The target is a polymerase nucleotidyl transferase domain-containing protein from the Bacteroidota/Chlorobiota group, possibly just one domain of it.

Target sequence: MENKEYIKPVELIKEYLAEQGINVSGLFLFGSRARGDNNPDSDYDLMIVVDKDFQQGEKRKLVSKIYKHLIENDSVLNIDLVIKPIEYYNWESQNIGFLSYSVKKEGILV

Its site combines a helical face (Ser64, Tyr67, Lys68, Leu70, Ile71, Glu72), a loop (Asp74, Val76, Leu77, Asn78) leading into a strand (Ile79, Asp80), and a second loop (Pro40, Asp41). The binder is a nanobody, numbered sequentially along its chain.

Starting design: DVQLQASGGGSVQAGGSLRLSCVASQNISIRFATGWYRQVPGSQRERVALIYKGIIFAAGSVEGRFTISRDNAKNSIYLQMNNLKPEDSAVYYCRAGYRRTYWGQGTQVTVSS

Modelled complex:
């Protein structure tokens, strides 16, 4: 059975967002770790698809609060977060050249 | 591998200050969790202050008294410790990395009442 070190940080992220009243429509591992062509030191790339519109700067603040939550719970895995509103994800995932296209093609729902 | 060398420990009176330094053998990536832990004999190592993803954390017991900083040009991490208390006495370790944790050799801090 493969040990997946990202499980705990993913649980912490979901718990935090639930506490903030934010509905998560999907949480995907993508990039080299999802493709399996990663190095041992590769980042864990996570896309969080949410049913929420954001004002300017609001996504950046939320990402920072998520990282603070992770540190407070002793989770320091090298994770890169991308937050996408569901409507942007749905449109972008059908268009080559967008990150969400790659996430839909090769991402892993976690 | 990253090699870390900590320095700056010593003995001070309560209320005094010390500045710890940690020099890395390689460029310290911003994506690494980097910072300081401390350990008193018989206890687990505890988090003192970390920089992670550009966010600075300090343990509640040292908040407002200790300041962590990083100088990327010198591959160095610093801990400015002000208003030291006897309970801050410990071996201080610098840390870097995420999946593989790199620890420096400790530097002793002793605060006399």
């Amino acid at each position: 059975m493969e040990n997946k070190e990202y499980i705990k940080p993913v649980e912490l992220i979901k718990e935090y967002l639930a506490e903030q009243g934010i509905n998560v429509s999907g949480l995907f591992l993508f990039g080299s770790r999802a493709r399996g062509d990663n190095n041992p030191d590769s980042d864990y790339d996570l896309m969080i698809v949410v049913d929420k519109d954001f004002q300017q700067g609001e996504k950046r603040k939320l990402v920072s609060k998520i990282y603070k939550h992770l540190i407070e719970n002793d989770s320091v895995l090298n994770i890169d977060l991308v937050i996408k509103p569901i409507e942007y994800y749905n449109w972008e995932s059908q268009n080559i050249g967008f990150l969400s296209y790659s996430v839909k093609k090769e991402g892993i729902l976690v | 591998d990253v090699q870390l060398q900590a320095s700056g420990g010593g003995s001070v009176q309560a209320g005094g200050s010390l500045r710890l330094s940690c020099v890395a053998s390689q460029n310290i990536s911003i994506r690494f969790a980097t910072g300081w832990y401390r350990q008193v004999p018989g206890s687990q190592r505890e988090r003192v202050a970390l920089i992670y993803k550009g966010i600075i954390f300090a343990a509640g017991s040292v908040e407002g008294r200790f300041t962590i900083s990083r100088d990327n040009a010198k591959n160095s991490i610093y801990l400015q410790m002000n208003n030291l208390k006897p309970e801050d006495s410990a071996v201080y370790y610098c840390r870097a990395g995420y999946r593989r944790t790199y620890w420096g050799q400790g530097t002793q801090v002793t605060v006399s009442s």

Every structure and binding outcome here is computed, and nothing has been measured. Each variant is built on the current lead and compared with it, beginning with the starting design.

Problem: True or false: K53H, in CDR2, weakens predicted binding.

Solution: True, it is predicted to weaken. Lys53 lies against the target's Tyr67, hydrogen-bonds to Asn78 and the Ile79 backbone, and forms a salt bridge with Asp80. With histidine, no reliable pose emerges. A shorter, mostly neutral side chain probably cannot replace those links.

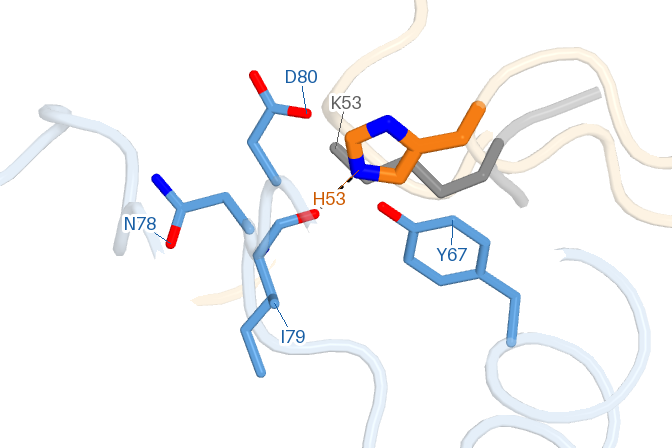
K53H beside target Tyr67, Asn78, Ile79 and Asp80, with the old side chain gray, the new one orange and target residues blue. Dashes in these pictures mark polar contacts in a single prediction; the text counts only contacts that most of the models share.

Problem: Does Y52H, also in CDR2, favour binding or disfavour it?

Solution: It disfavours it in the model. Tyr52 rests on the target's Tyr67, Ile71 and Val76 and hydrogen-bonds to the Leu77 backbone. The histidine variant has no dependable placement, perhaps because its smaller, more polar ring suits this greasy patch poorly.

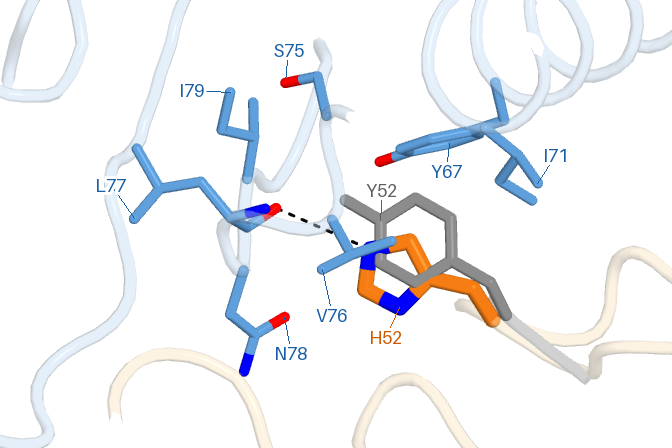
Y52H near target Tyr67, Ile71, Val76 and Leu77.

Problem: R31G with Y52W: keep or toss, binding-wise?

Solution: Toss; predicted binding worsens. Glycine removes the CDR1 side chain that pairs with the target's Asp43 and touches Asn78, while tryptophan adds bulk and lacks tyrosine's hydroxyl. The pose becomes uncertain, and either change could be responsible.

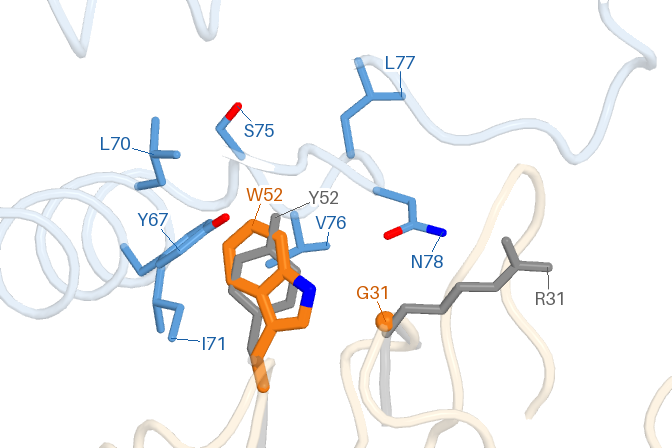
R31G and Y52W, with target Tyr67, Ile71, Val76 and Asn78.

Problem: Could you tell me whether I55V, in CDR2, is likely to hurt the interaction?

Solution: No, it should actually help. Ile55 sits against the target helix at Ser64, Tyr67 and Lys68, and valine, one carbon smaller, retains the first two. The contacts alone do not explain the gain. This variant becomes the current lead.

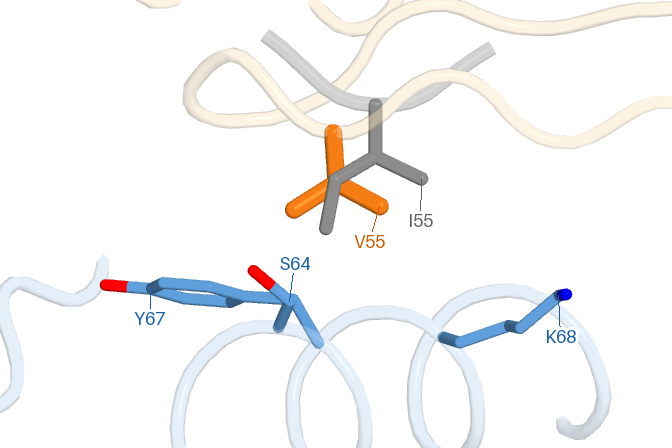
I55V against target Ser64, Tyr67 and Lys68.

Problem: True or false: K53H with G97Q makes a weaker binder.

Solution: True, the prediction is far weaker, with no trustworthy pose. Gly97, in CDR3, only grazes the target's Val76, whereas Lys53 engages Tyr67, Asn78, Ile79 and Asp80. K53H has already hurt alone, so it is the likelier cause, though glutamine may contribute.

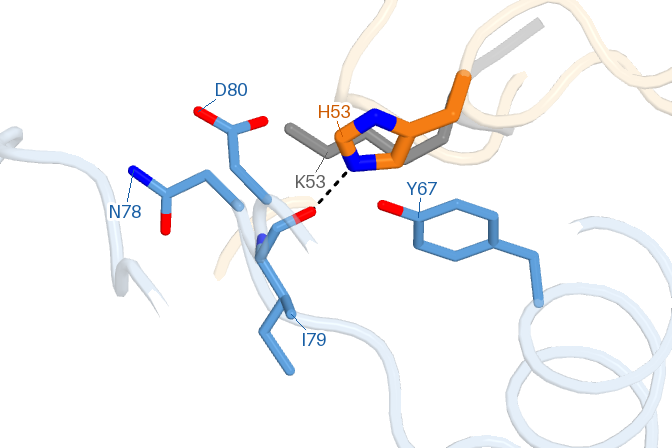
The K53H change of this pair, with target Tyr67, Asn78, Ile79 and Asp80.

Problem: Do Y52E and F57L together favour binding or disfavour it?

Solution: They strongly disfavour it, and the model cannot settle on a pose. Glutamate brings charge to the patch Tyr52 covers, which in the current lead also includes the target's Leu70. Leucine replaces a CDR2 ring lying across the target's Lys68, Ile71 and Glu72. Burying a charge is probably costly, but the two effects are not separated.

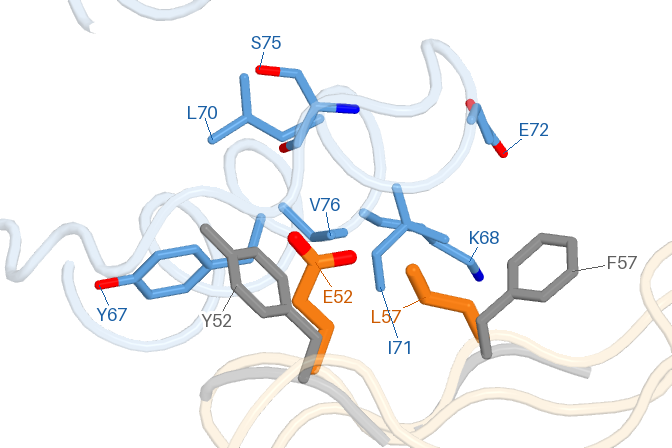
Y52E and F57L laid onto the earlier design's pose, near target Tyr67, Lys68, Ile71 and Glu72.

Problem: R31Y with G97Q: keep or toss?

Solution: Keep; predicted binding improves. Arg31 gives up its links to the target's Asp41, Asp43 and Asn78, and Tyr31 makes no lasting contact. However, Gln97 hydrogen-bonds to the target's Val76 backbone, and the binder's Phe32 settles onto Leu77 and Asn78.

Other contacts shift too: binder Tyr98 trades Asn78 for packing on Asp41, Ala33 leaves Val76, and Lys53 loses its bond to the Ile79 backbone. A better fit along the target loop may outweigh the lost salt bridge, but neither change can be credited alone. Both enter the current lead.

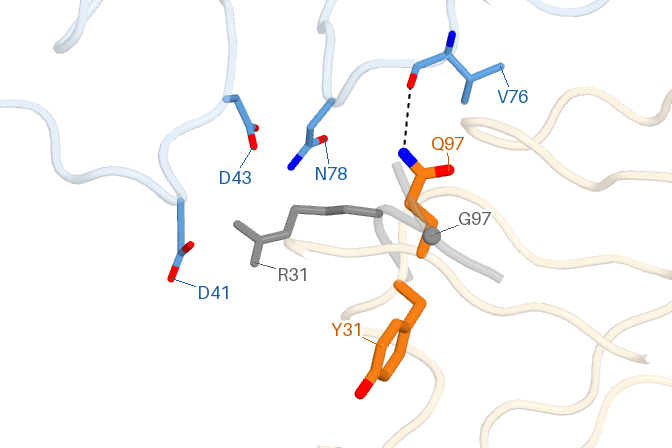
R31Y and G97Q, with target Asp41, Asp43, Val76 and Asn78.

Problem: Is Y52G with R99I likely to hurt the interaction?

Solution: Yes, it likely hurts a great deal. Glycine strips away the ring at position 52, and isoleucine cannot reproduce the salt bridge that Arg99, in CDR3, now makes with the target's Asp41. No convincing pose remains, and both losses may matter.

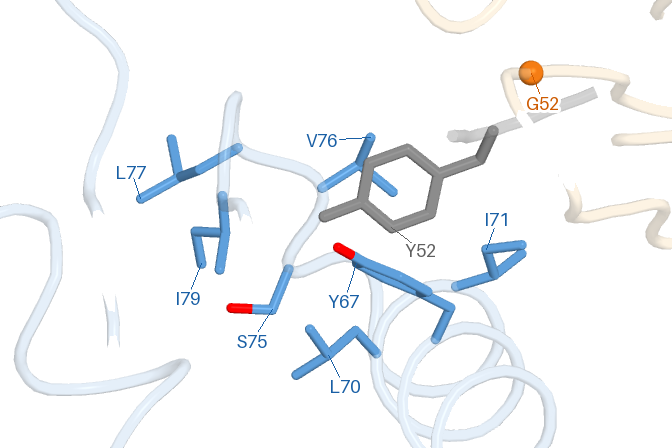
Y52G laid onto the earlier design's pose, with target Tyr67, Leu70, Ile71 and Val76.

Problem: True or false: Y52F weakens binding.

Solution: True, modelled binding weakens. Phenylalanine still contacts the target's Tyr67, Ile71 and Val76, and leans on Leu77, but it loses Leu70 and the hydrogen bond to the Leu77 backbone. Only a hydroxyl has been removed, which suggests that the ring seats the binder and the hydroxyl adds grip.

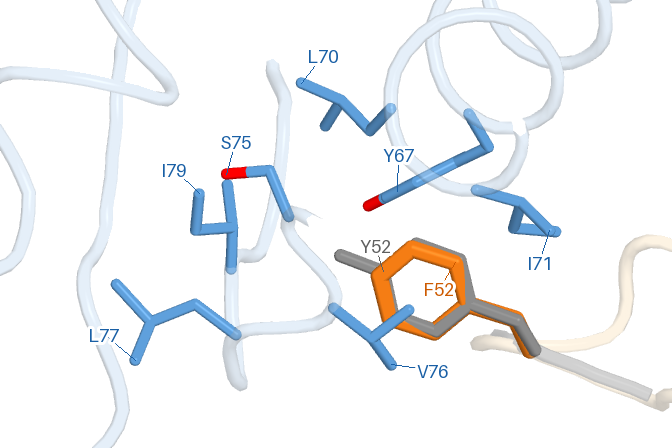
Y52F among target Tyr67, Leu70, Ile71, Val76 and Leu77.

Problem: Do L50M and Y52A favour binding or disfavour it?

Solution: They disfavour it heavily in the prediction. In CDR2, Met50 loses leucine's contact with the target's Ile71, and Ala52 merely brushes Tyr67 and Ile71. The binder shifts, and its framework Arg47 loses both its hold on Ile71 and its salt bridge with Asp74. New contacts from binder Ala33 to Ile71, Phe57 to Tyr67 and Arg95 to Asp74 do not compensate. The shift may be a response to the space left by the ring.

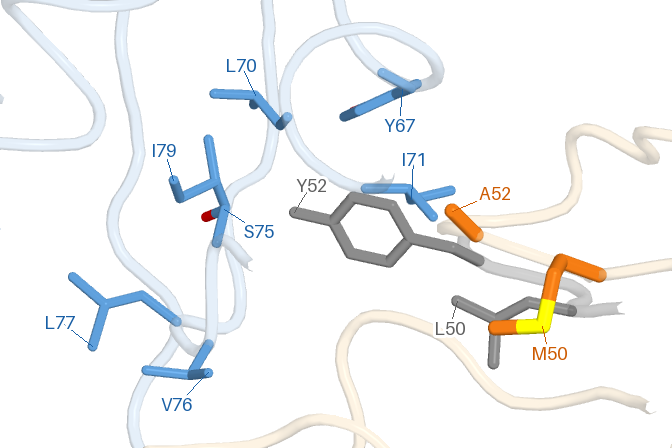
L50M and Y52A, with target Tyr67, Leu70, Ile71 and Val76.

Problem: Y52E with R99L: keep or toss?

Solution: Toss; computed binding is much worse, with no secure pose. Glutamate again puts charge against the target's hydrophobic patch, while leucine removes the charge that pairs with Asp41. Both are plausible mismatches, and we cannot divide the cost between them.

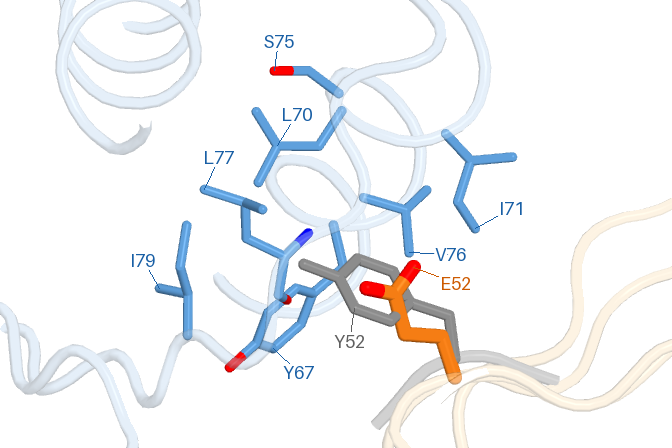
Y52E laid onto the earlier design's pose, with target Tyr67, Leu70, Ile71 and Val76.

Problem: Would you expect F57N with Y98H to hurt the interaction?

Solution: No, it is expected to help. Asn57 keeps phenylalanine's contact with the target's Ile71 but lets go of Glu72, and His98, in CDR3, rests on Asp41 as tyrosine did. Binder Arg99 moves from Asp41 to Pro40, and Gln97 loses its bond to the Val76 backbone. Smaller polar side chains may suit these charged margins, though the contacts offer no clear explanation. Both changes join the current lead.

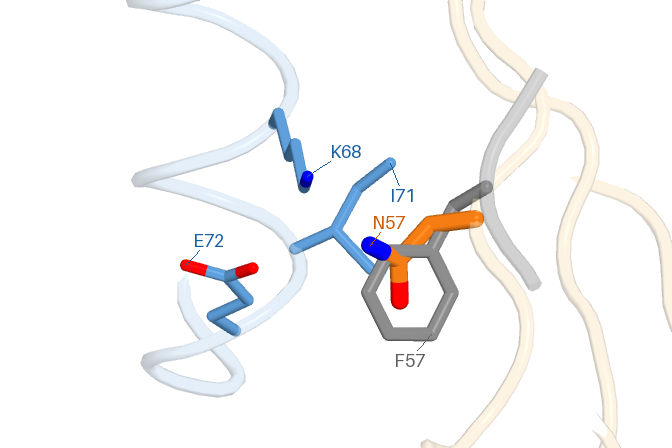
The F57N change, with target Lys68, Ile71 and Glu72.

Problem: True or false: F32L with Y52K makes a weaker binder.

Solution: True, it is predicted to be far weaker. Phe32, in CDR1, covers the target's Val76, Leu77 and Asn78, and Tyr52 covers the adjoining patch. Replacing both rings leaves the placement unresolved. Leucine offers less surface, and lysine's charge probably fits poorly among nonpolar groups.

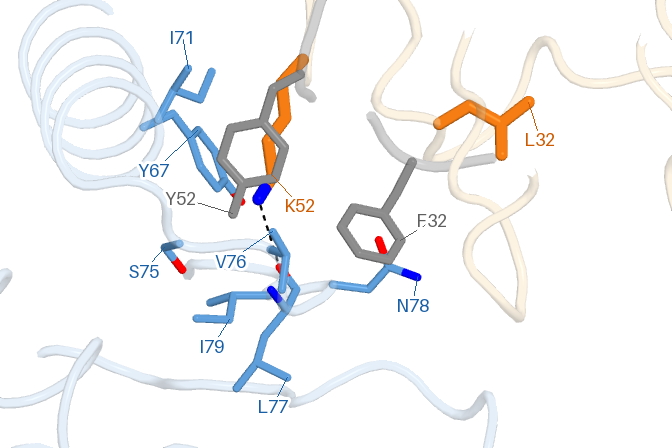
F32L and Y52K, with target Tyr67, Ile71, Val76, Leu77 and Asn78.

Problem: Do Y52R and R99Y favour binding or disfavour it?

Solution: They sharply disfavour predicted binding, leaving no credible pose. Arg99 now only rests on the target's Pro40, whereas Tyr52 retains its broad packing and backbone bond. Arginine at 52 is therefore the stronger suspect, although the changes are not tested apart.

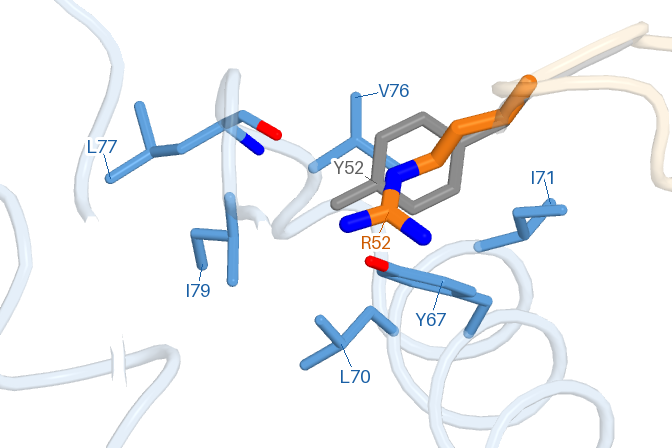
Y52R laid onto the earlier design's pose, with target Tyr67, Leu70, Ile71 and Val76.

Problem: F32N with K53I: keep or toss?

Solution: Toss; modelled binding falls steeply and the pose is in doubt. Asparagine puts a small polar group where a ring covers the target's Val76 and Leu77. Isoleucine can neither hydrogen-bond to Asn78 nor pair with Asp80. Each change seems to offer the opposite of the chemistry its partners suit.

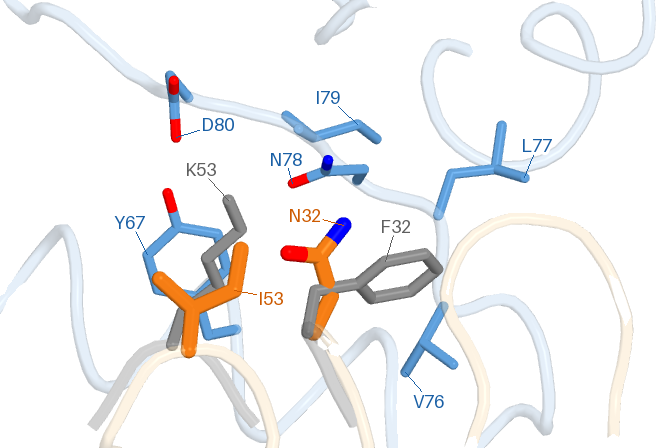
F32N and K53I laid onto the earlier design's pose, near target Val76, Leu77, Asn78 and Asp80.

Problem: Could you say whether K53R with R99S is likely to hurt?

Solution: Yes, it likely does. Arg53 keeps the target's Tyr67 and Asn78 and bonds to the Ile79 backbone, but its salt bridge goes to Asp43, leaving only packing on Asp80. Ser99 exchanges the Pro40 contact for packing and a hydrogen bond at Asp41. Meanwhile binder Phe32 loses Val76, and Arg47 loses its bond to the Ile71 backbone. The new polar links may come at the expense of the surrounding fit.

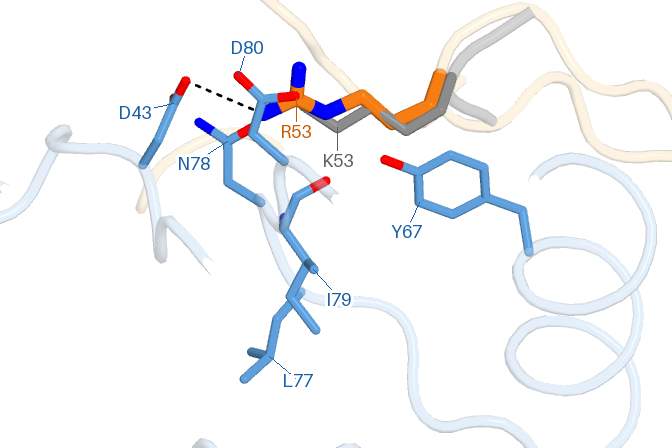
The K53R change, with target Asp43, Tyr67, Asn78, Ile79 and Asp80.

Problem: True or false: F32M weakens binding.

Solution: True, according to the prediction. Methionine keeps the target's Leu77 and Asn78 but loses Val76. As this is a single change, it suggests that a broad, rigid ring covers the loop better than a slender, flexible chain.

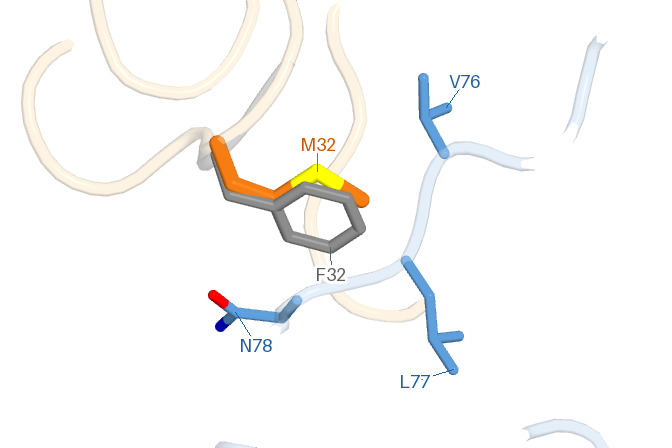
F32M against target Val76, Leu77 and Asn78.

Problem: Do Y52H and H98Y favour binding or disfavour it?

Solution: They greatly disfavour computed binding, and no pose is well supported. H98Y restores a tyrosine that earlier leads accommodated beside the target's Asp41. Y52H unsettled the pose even on its own, so losing Tyr52's packing and backbone bond is probably the main cause.

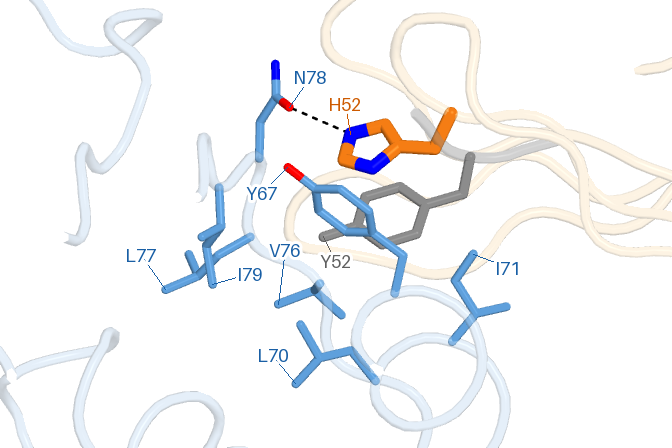
The Y52H change, with target Tyr67, Leu70, Ile71, Val76 and Leu77.

The best design overall carries R31Y, I55V, F57N, G97Q and Y98H. It is predicted to bind far better than the start, with moderate confidence in its interface.

Final design: DVQLQASGGGSVQAGGSLRLSCVASQNISIYFATGWYRQVPGSQRERVALIYKGVINAAGSVEGRFTISRDNAKNSIYLQMNNLKPEDSAVYYCRAQHRRTYWGQGTQVTVSS

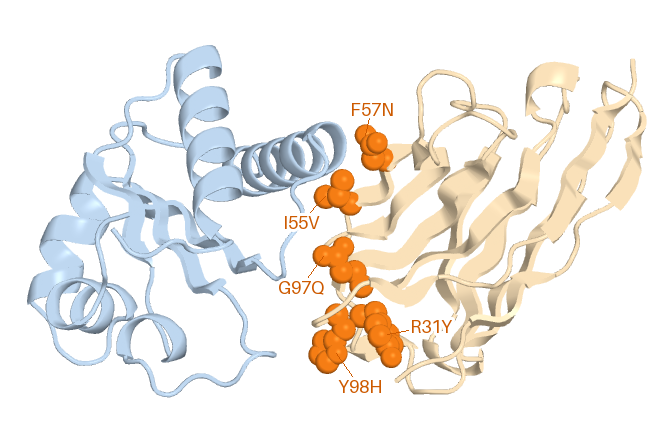
The final complex, with the target pale blue, the binder pale orange and side chains that differ from the start as orange spheres.

What does this target want? The predictions favour tyrosine at binder position 52, with its ring on the target's Tyr67, Leu70, Ile71 and Val76 and its hydroxyl reaching the Leu77 backbone. They favour lysine at 53, engaging Asn78 and Asp80, and phenylalanine at 32, covering Val76, Leu77 and Asn78. Binder Leu50 and Arg47 add packing on Ile71, and Arg47 pairs with Asp74, though neither was changed alone.

Around that core, the predictions favour a compact valine at 55 against the helix. They also favour Tyr31 with Gln97, and the polar Asn57 with His98, each supported only as a pair. They argue against shrinking or charging position 52, removing its hydroxyl, or replacing Lys53 or Phe32, even with similar residues. Every variant that replaced Arg99 also fared worse, but each altered a core position too, so its own importance remains open.